# Side chains at the interface of a minibinder and a bacterial nucleotidyl transferase domain

The surface this binder covers is a largely acidic helix with an exposed tyrosine and leucine, together with neighbouring loops. It belongs to a bacterial polymerase nucleotidyl transferase domain-containing protein.

Target sequence: MGTQELLNRIKASINTQDPDAEIYLYGSRARGDHNENSDWDILIITPKKKITFEYESDIRDPIYDLELDSGQVISVLVYSRSDWQKKSSISPLFMNVLKEGIRI

Starting minibinder, 67 residues: MDAMIIVREMKKGNLEYAKELLKQFVEVTKAMPKERAERLKEKFKNKLKEVGFLVEFDGDEVRIRRL

A model of the two together, with the target as the first chain:
């Protein structure tokens, strides 16, 4: 499975559960300095105010299928937009996503 | 829990840790629709067989044997 096909499937899986989510690739795969064993680091920013256990499960459960089909590790972080805005101004994660993140 | 981390740990020979992670995965599948849970377990077994391990899921128990 190629890079663009995997990213398209990740986006489609997440958008099925949350059509309004912003989705970013970050980390070494976004920078281009990865190797074939590097994780796929995915950030989800949702307009939902509360991120429930059910929401996270609905996002994560189909991603298990993608991991096993692709042989790739897909690491997912989820923030509400409000929490992201509060933490992002002082967080190394925010700076990394700002510098190198790729919206997918 | 990232599913492919488990495969990676088994390939490294960290079988006790991988077994612990597989038990955690079994717990996660209890919250899934049954059809999805069974499909994921089958995909997992097939992936692990490709890397030289036979894994059996029996309720909460996980058994691992090297092929």

The target helix runs through Arg60, Asp61, Tyr64, Asp65, Glu67, Leu68 and Asp69. Gly71, Gln72 and Val73 follow it, and Asn37 and Asp39 lie in a separate loop. The binder meets this surface with its N-terminus, its first three helices and a connecting loop.

All structures and binding outcomes here are computed, not measured. Each trial mutates the incumbent, the leading design at that point, and is compared with it.

## The binder's helix 3 and the target helix

Trial 1. What does F44L, in helix 3, do to the starting design?

Prediction: A large gain. Phe44 and its replacement both rest against target Leu68, so the contacts alone do not explain the difference. A smaller, more flexible hydrophobic side chain may fit there better than a rigid ring. F44L is carried forward.

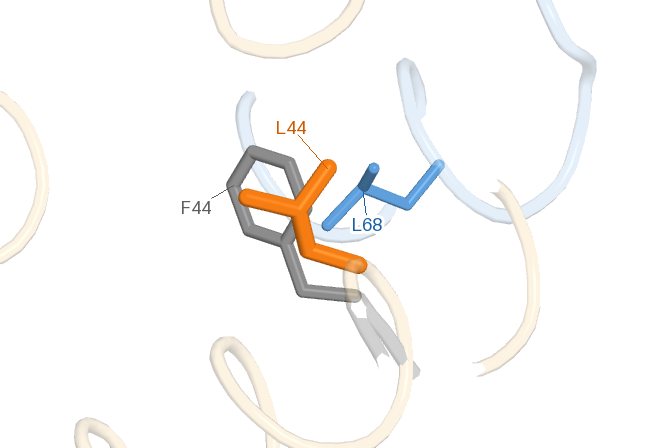
F44L beside target Leu68, with the old side chain in gray, the new one in orange and target residues in blue. Only one of the repeated predictions is pictured each time, with dashes for its possible hydrogen bonds; the text goes by what most predictions agree on, which may be fewer bonds.

Trial 2. How does L44I compare with the incumbent?

Prediction: The mutation is harmless but brings no gain. Isoleucine keeps the contact with target Leu68, suggesting that either branching pattern suits an aliphatic side chain of this size. Leu44 stays.

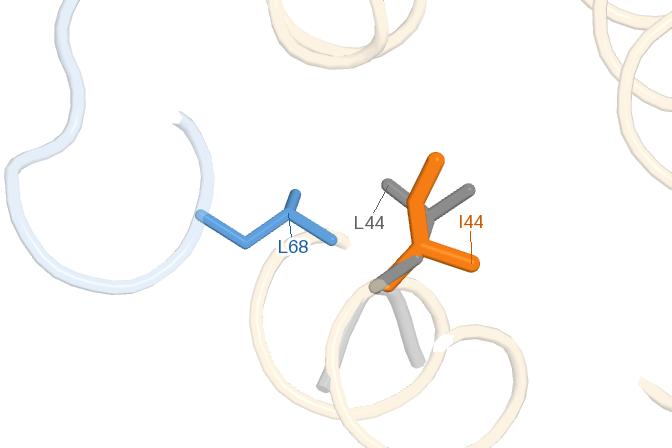
L44I beside target Leu68.

Trial 3. What follows from two aromatic residues in helix 3, L44F/K47Y?

Prediction: The variant scores far below the incumbent and cannot be placed reliably on the target. Leu44 and Lys47 both touch target Leu68 in the incumbent, and two rings may crowd it. Restoring Phe44 undoes the earlier gain, so the tyrosine's share of the loss is unknown.

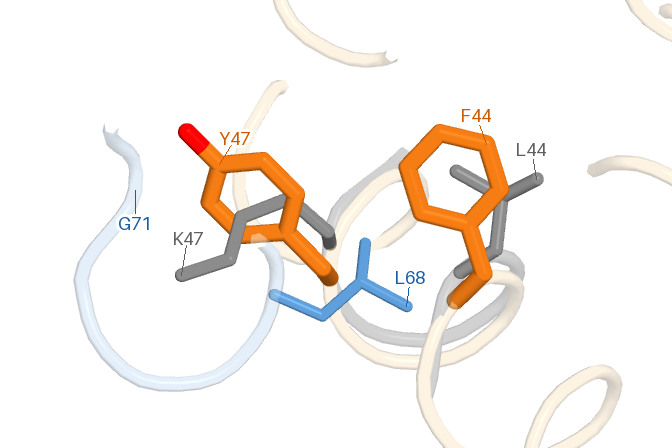
L44F/K47Y laid onto the incumbent's pose, near target Leu68 and Gly71.

Trial 4. How does the binder fare with K43R/K47E?

Prediction: A large loss, with no dependable binding pose. The incumbent's Lys43 forms salt bridges with target Asp65 and Asp69 and, like Lys47, lies against Leu68. Arginine keeps the charge but changes its shape, while glutamate brings negative charge toward an acidic helix. Either could be responsible.

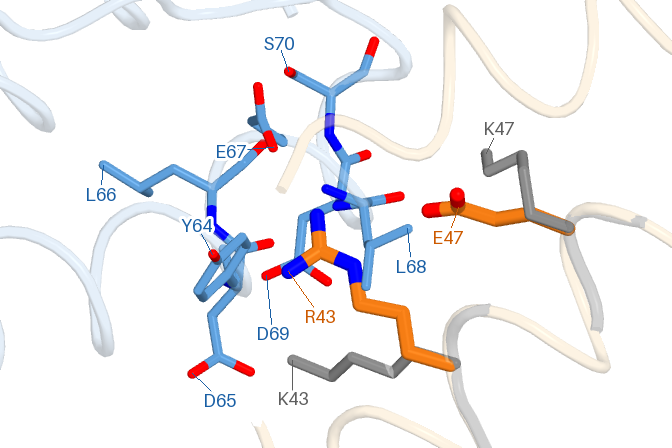
K43R/K47E laid onto the incumbent's pose, along the target stretch from Tyr64 to Ser70.

Trial 5. What happens when R36A shortens a side chain early in helix 3?

Prediction: The complex is strongly destabilized in the model. Arg36 leans on target Asp61, whereas alanine makes no consistent contact. The binder shifts, and its Met4, Arg8 and Phe25 lose contacts with target Leu68, Asn37 and Tyr64, respectively. The long arginine appears to steady the whole arrangement.

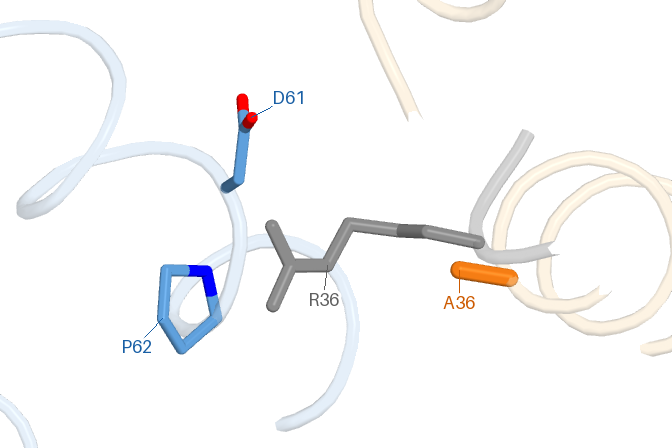
R36A near target Asp61 and Pro62.

Trial 6. What is the effect of L40F, in the middle of helix 3?

Prediction: This is a much poorer predicted binder. Leu40 nestles against target Tyr64 and Asp65, but with phenylalanine the model finds no trustworthy pose. Both residues are hydrophobic, so the ring's size or shape is the likely problem.

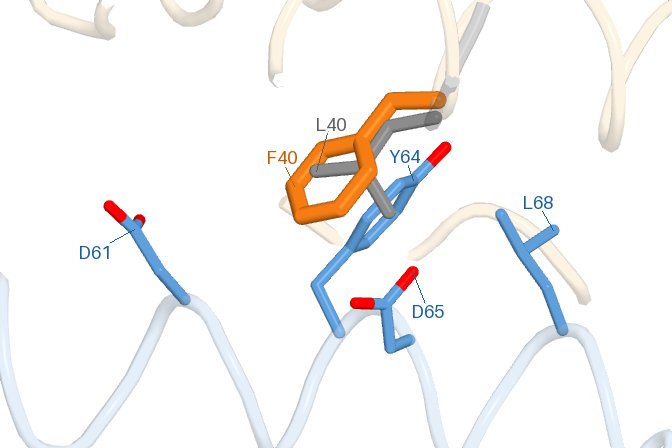
L40F among target Asp61, Tyr64, Asp65 and Leu68.

## The binder's N-terminal end and the acidic patch

Trial 7. What does D2S do in the N-terminal loop?

Prediction: The variant scores above the incumbent. Asp2 forms a salt bridge with target Arg60 and touches Val73, but also sits near the like charge of Glu67. Serine gives up those contacts and hydrogen bonds to Glu67. Removing the repulsion seems to outweigh both the lost bridge and the contacts that binder Met1 and Ala3 lose with target Tyr64. D2S joins the incumbent.

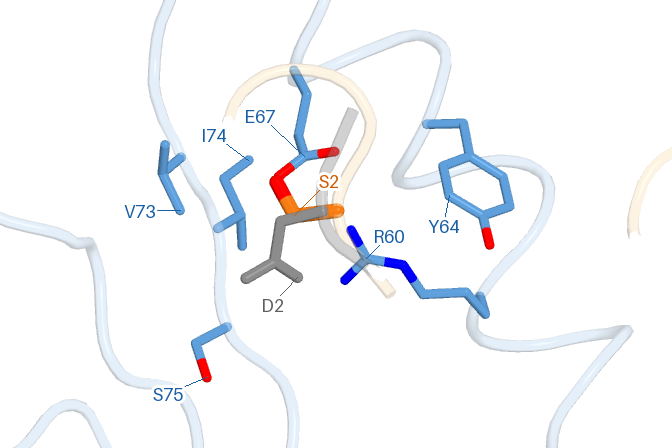
D2S with target Arg60, Tyr64, Glu67 and Val73 among its neighbours.

Trial 8. Does I5T, in helix 1, change the outcome?

Prediction: There is no appreciable change. Ile5 sits against target Val73, which the smaller, more polar threonine only grazes. That contact apparently contributes little, and the incumbent keeps Ile5.

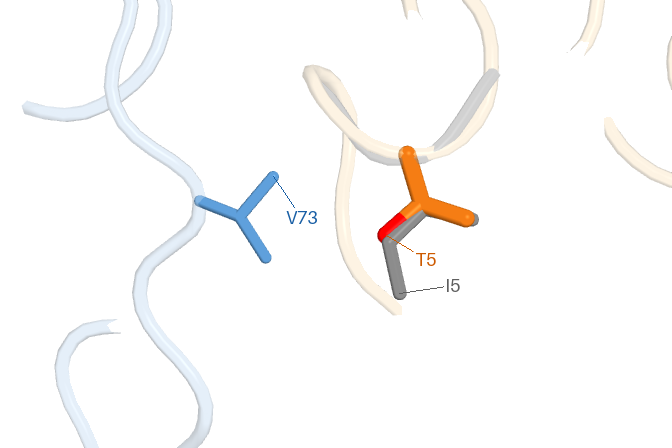
I5T beside target Val73.

Trial 9. What comes of M32T/K43Y, in the loop after helix 2 and in helix 3?

Prediction: The pair is predicted to be very harmful, and the binder's placement becomes uncertain. Met32 covers target Asp61 and Tyr64, which threonine may be too short to reach. Tyrosine cannot reproduce the salt bridges from Lys43 to target Asp65 and Asp69. The two effects cannot be separated here.

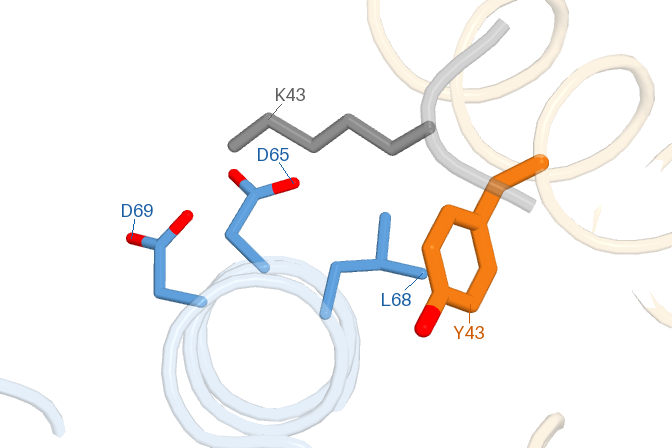
The K43Y mutation near target Asp65, Leu68 and Asp69.

Trial 10. How does M4N, in helix 1, affect the complex?

Prediction: A large loss. Met4 stretches across target Glu67, Leu68, Gly71, Gln72 and Val73. Asparagine stays near Gly71 and Gln72 and hydrogen bonds to the backbone of Glu67 and Gln72, but leaves Leu68 and Val73. Binder Met1 also parts from target Tyr64, and Leu44 from Leu68. The new hydrogen bonds seem a poor exchange for hydrophobic coverage.

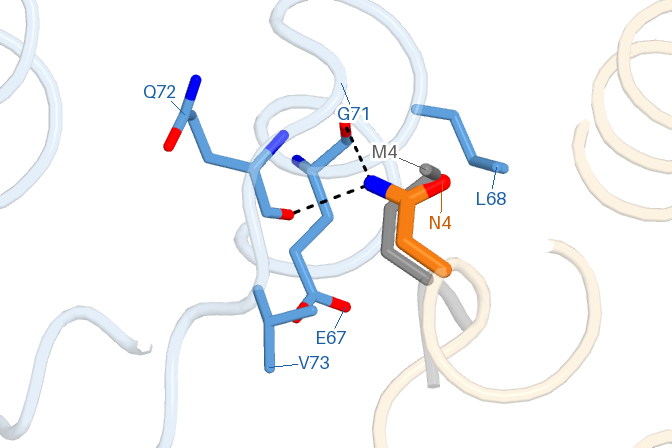
M4N among target Glu67, Leu68, Gly71, Gln72 and Val73.

Trial 11. What does K43T do on its own?

Prediction: It makes a poorer predicted binder. Threonine still touches target Leu68 but loses the salt bridges to Asp65 and Asp69. New contacts from binder Arg36 to target Pro62, and from Lys47 to the Leu68 backbone, do not make up the difference. This single mutation suggests that the charge and reach of Lys43 matter.

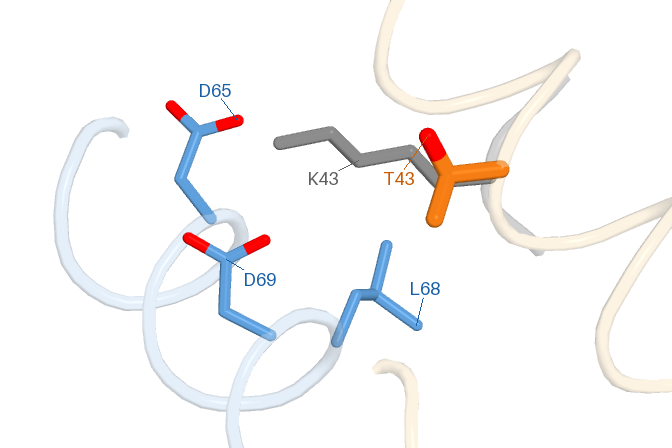
K43T near target Asp65, Leu68 and Asp69.

Trial 12. Where does M1I/R8M, at the N-terminus and in helix 1, leave the design?

Prediction: It scores below the incumbent. Ile1 keeps Met1's contacts with target Arg60 and Tyr64 and adds a backbone hydrogen bond to Tyr64. Arg8 hydrogen bonds to the target's Asn37 backbone, pairs with Asp39 and touches Val73, whereas Met8 merely brushes Asn37 and Val73. Losing those polar links is the likelier cause, although neither mutation is tested alone.

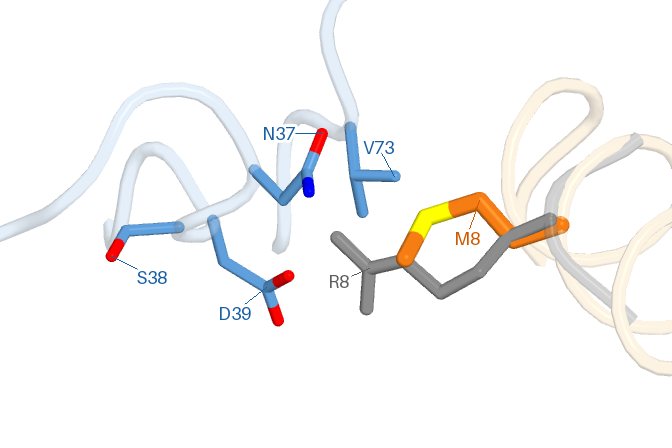
The R8M mutation near target Asn37, Ser38, Asp39 and Val73.

Trial 13. What is the result of A3E/A31L, in helices 1 and 2?

Prediction: Together they greatly destabilize the modelled complex, leaving no credible pose. Ala3 touches target Leu68 and makes a backbone hydrogen bond to Glu67, so glutamate would put like charges close together. Ala31 only skims target Phe53, and leucine could add unwelcome bulk. Neither explanation is isolated.

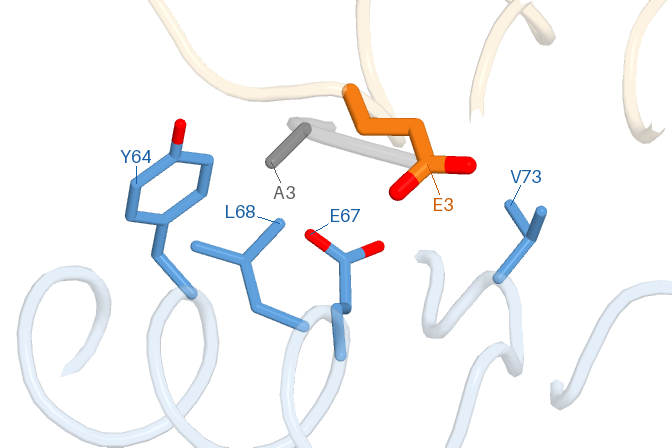
The A3E mutation near target Tyr64, Glu67, Leu68 and Val73.

## Around the target's Tyr64, Asp65 and Leu68

Trial 14. What does the charge reversal R39E do in helix 3?

Prediction: It is predicted to be harmless, even though a salt bridge to target Asp65 becomes a pairing of like charges. Small rearrangements may compensate: binder Ala3, Met4 and Arg36 gain contacts, while Met1 and Met32 lose some. Not every modelled salt bridge is equally valuable. With no gain on offer, Arg39 stays.

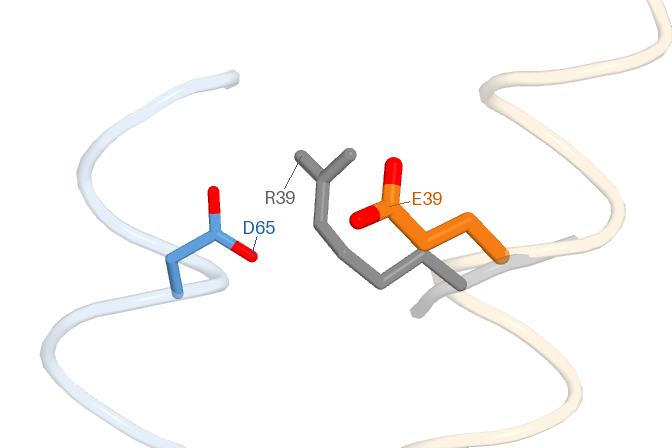
R39E beside target Asp65.

Trial 15. How does K47Q compare?

Prediction: It scores about level with the incumbent. Lys47 lies against target Leu68, while glutamine hydrogen bonds to that residue's backbone, and binder Ala3 gains contact with target Tyr64. Positive charge at position 47 thus appears optional. The mutation is not adopted.

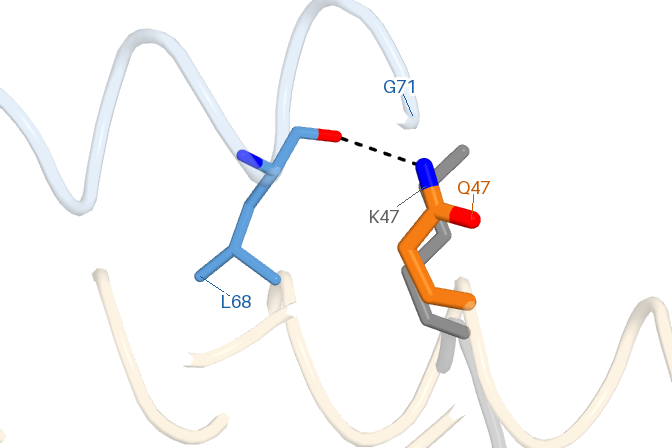
K47Q near target Leu68 and Gly71.

Trial 16. What happens with A3V/K47R, in helices 1 and 3?

Prediction: The pair is predicted to be helpful. Val3 keeps alanine's backbone hydrogen bond to target Glu67 and extends its packing from Leu68 to Tyr64 and Glu67. Arg47 keeps lysine's contact with Leu68 and adds hydrogen bonds to the backbone of Leu68 and Asp69, near the end of the target helix. Binder Leu40 now reaches Leu68 too. Fuller packing, the new hydrogen bonds or both could explain the gain, and both mutations enter the incumbent.

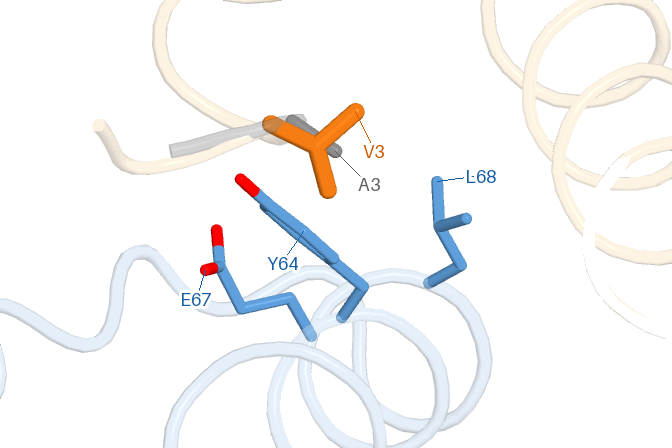
The A3V mutation against target Tyr64, Glu67 and Leu68.

Trial 17. What is the effect of F25Q, in helix 2?

Prediction: A large loss. Glutamine still touches target Tyr64, as Phe25 does, but binder Arg8 loses contact with target Val73, and Leu40 with Leu68. The hydrophobic ring may be a better partner for the tyrosine and may also support the binder's own helices.

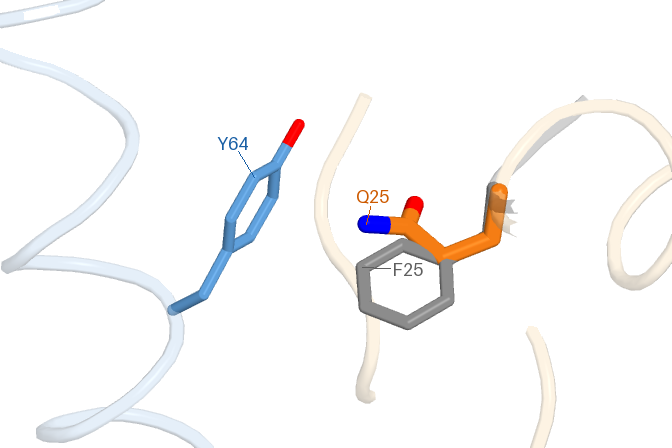
F25Q beside target Tyr64.

Trial 18. How does M4Q/K43E fare?

Prediction: It is a far poorer predicted binder, with no well-defined placement. Glutamine makes position 4 polar where Met4 covers target Leu68 and Val73. Glutamate would face target Asp65 and Asp69, the partners of Lys43, with their own charge. Both positions have shown losses when mutated singly, so both may contribute.

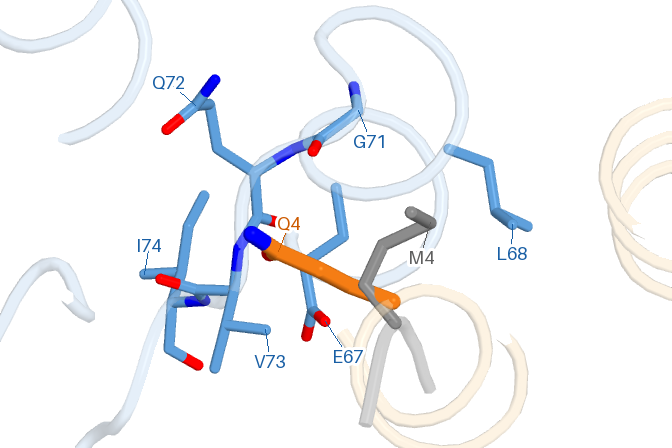
The M4Q mutation laid onto the incumbent's pose, near target Glu67, Leu68 and Gly71 through Ile74.

Trial 19. What does V3A/M4R do to helix 1?

Prediction: The pair strongly destabilizes the predicted complex, and the pose is unresolved. Alanine removes valine's extra bulk against target Tyr64 and Glu67, while arginine puts a charge where Met4 meets Leu68 and Val73. Earlier incumbents dock with Ala3, which makes arginine the likelier cause, though it is not tested alone.

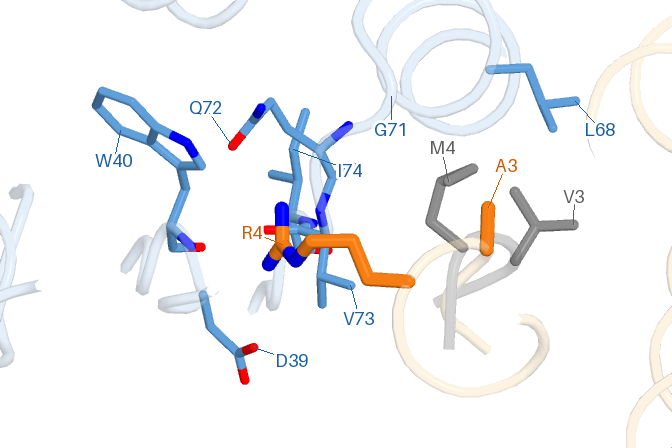
V3A/M4R laid onto the incumbent's pose, near target Asp39, Trp40, Leu68 and Gly71 through Ile74.

## The interface as a whole

The best design comes from trial 16 and carries D2S/A3V/F44L/K47R. It scores far above the starting design, and its interface is predicted with confidence.

Final sequence: MSVMIIVREMKKGNLEYAKELLKQFVEVTKAMPKERAERLKEKLKNRLKEVGFLVEFDGDEVRIRRL

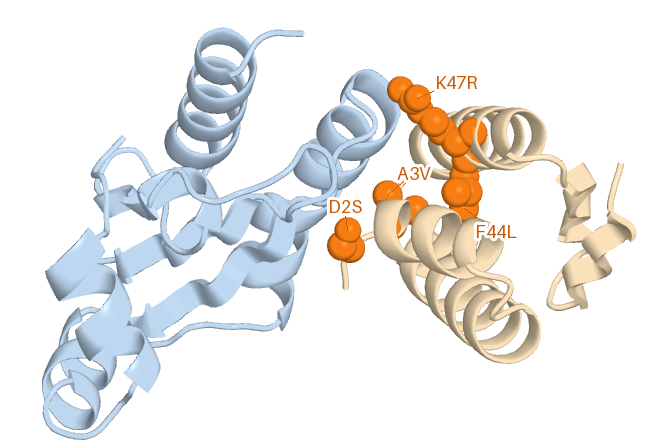
The final complex, with the target in pale blue, the binder in pale orange and side chains that differ from the start as orange spheres.

The predictions favor well-fitted hydrophobic side chains around the target's Tyr64 and Leu68. On the binder, that means methionine at position 4, reaching to target Val73, phenylalanine at 25, leucine at 40, and leucine or isoleucine at 44. Valine at 3 and arginine at 47 are favored as a pair.

Around that patch, the predictions favor long, basic side chains: Lys43 for target Asp65 and Asp69, Arg36 for Asp61 and Asp65, and probably Arg8 for Asn37 and Asp39. Position 2 does better with a neutral serine that hydrogen bonds to target Glu67. Positions 5 and 39 tolerate the changes tried, and 47 accepts glutamine.

The predictions argue against phenylalanine at 40 or 44, polar replacements at 4 or 25, short side chains at 36 or 43, and aspartate at 2. Glutamate at 3, 43 or 47 is also suspect beside this acidic helix, although each appears only alongside another mutation.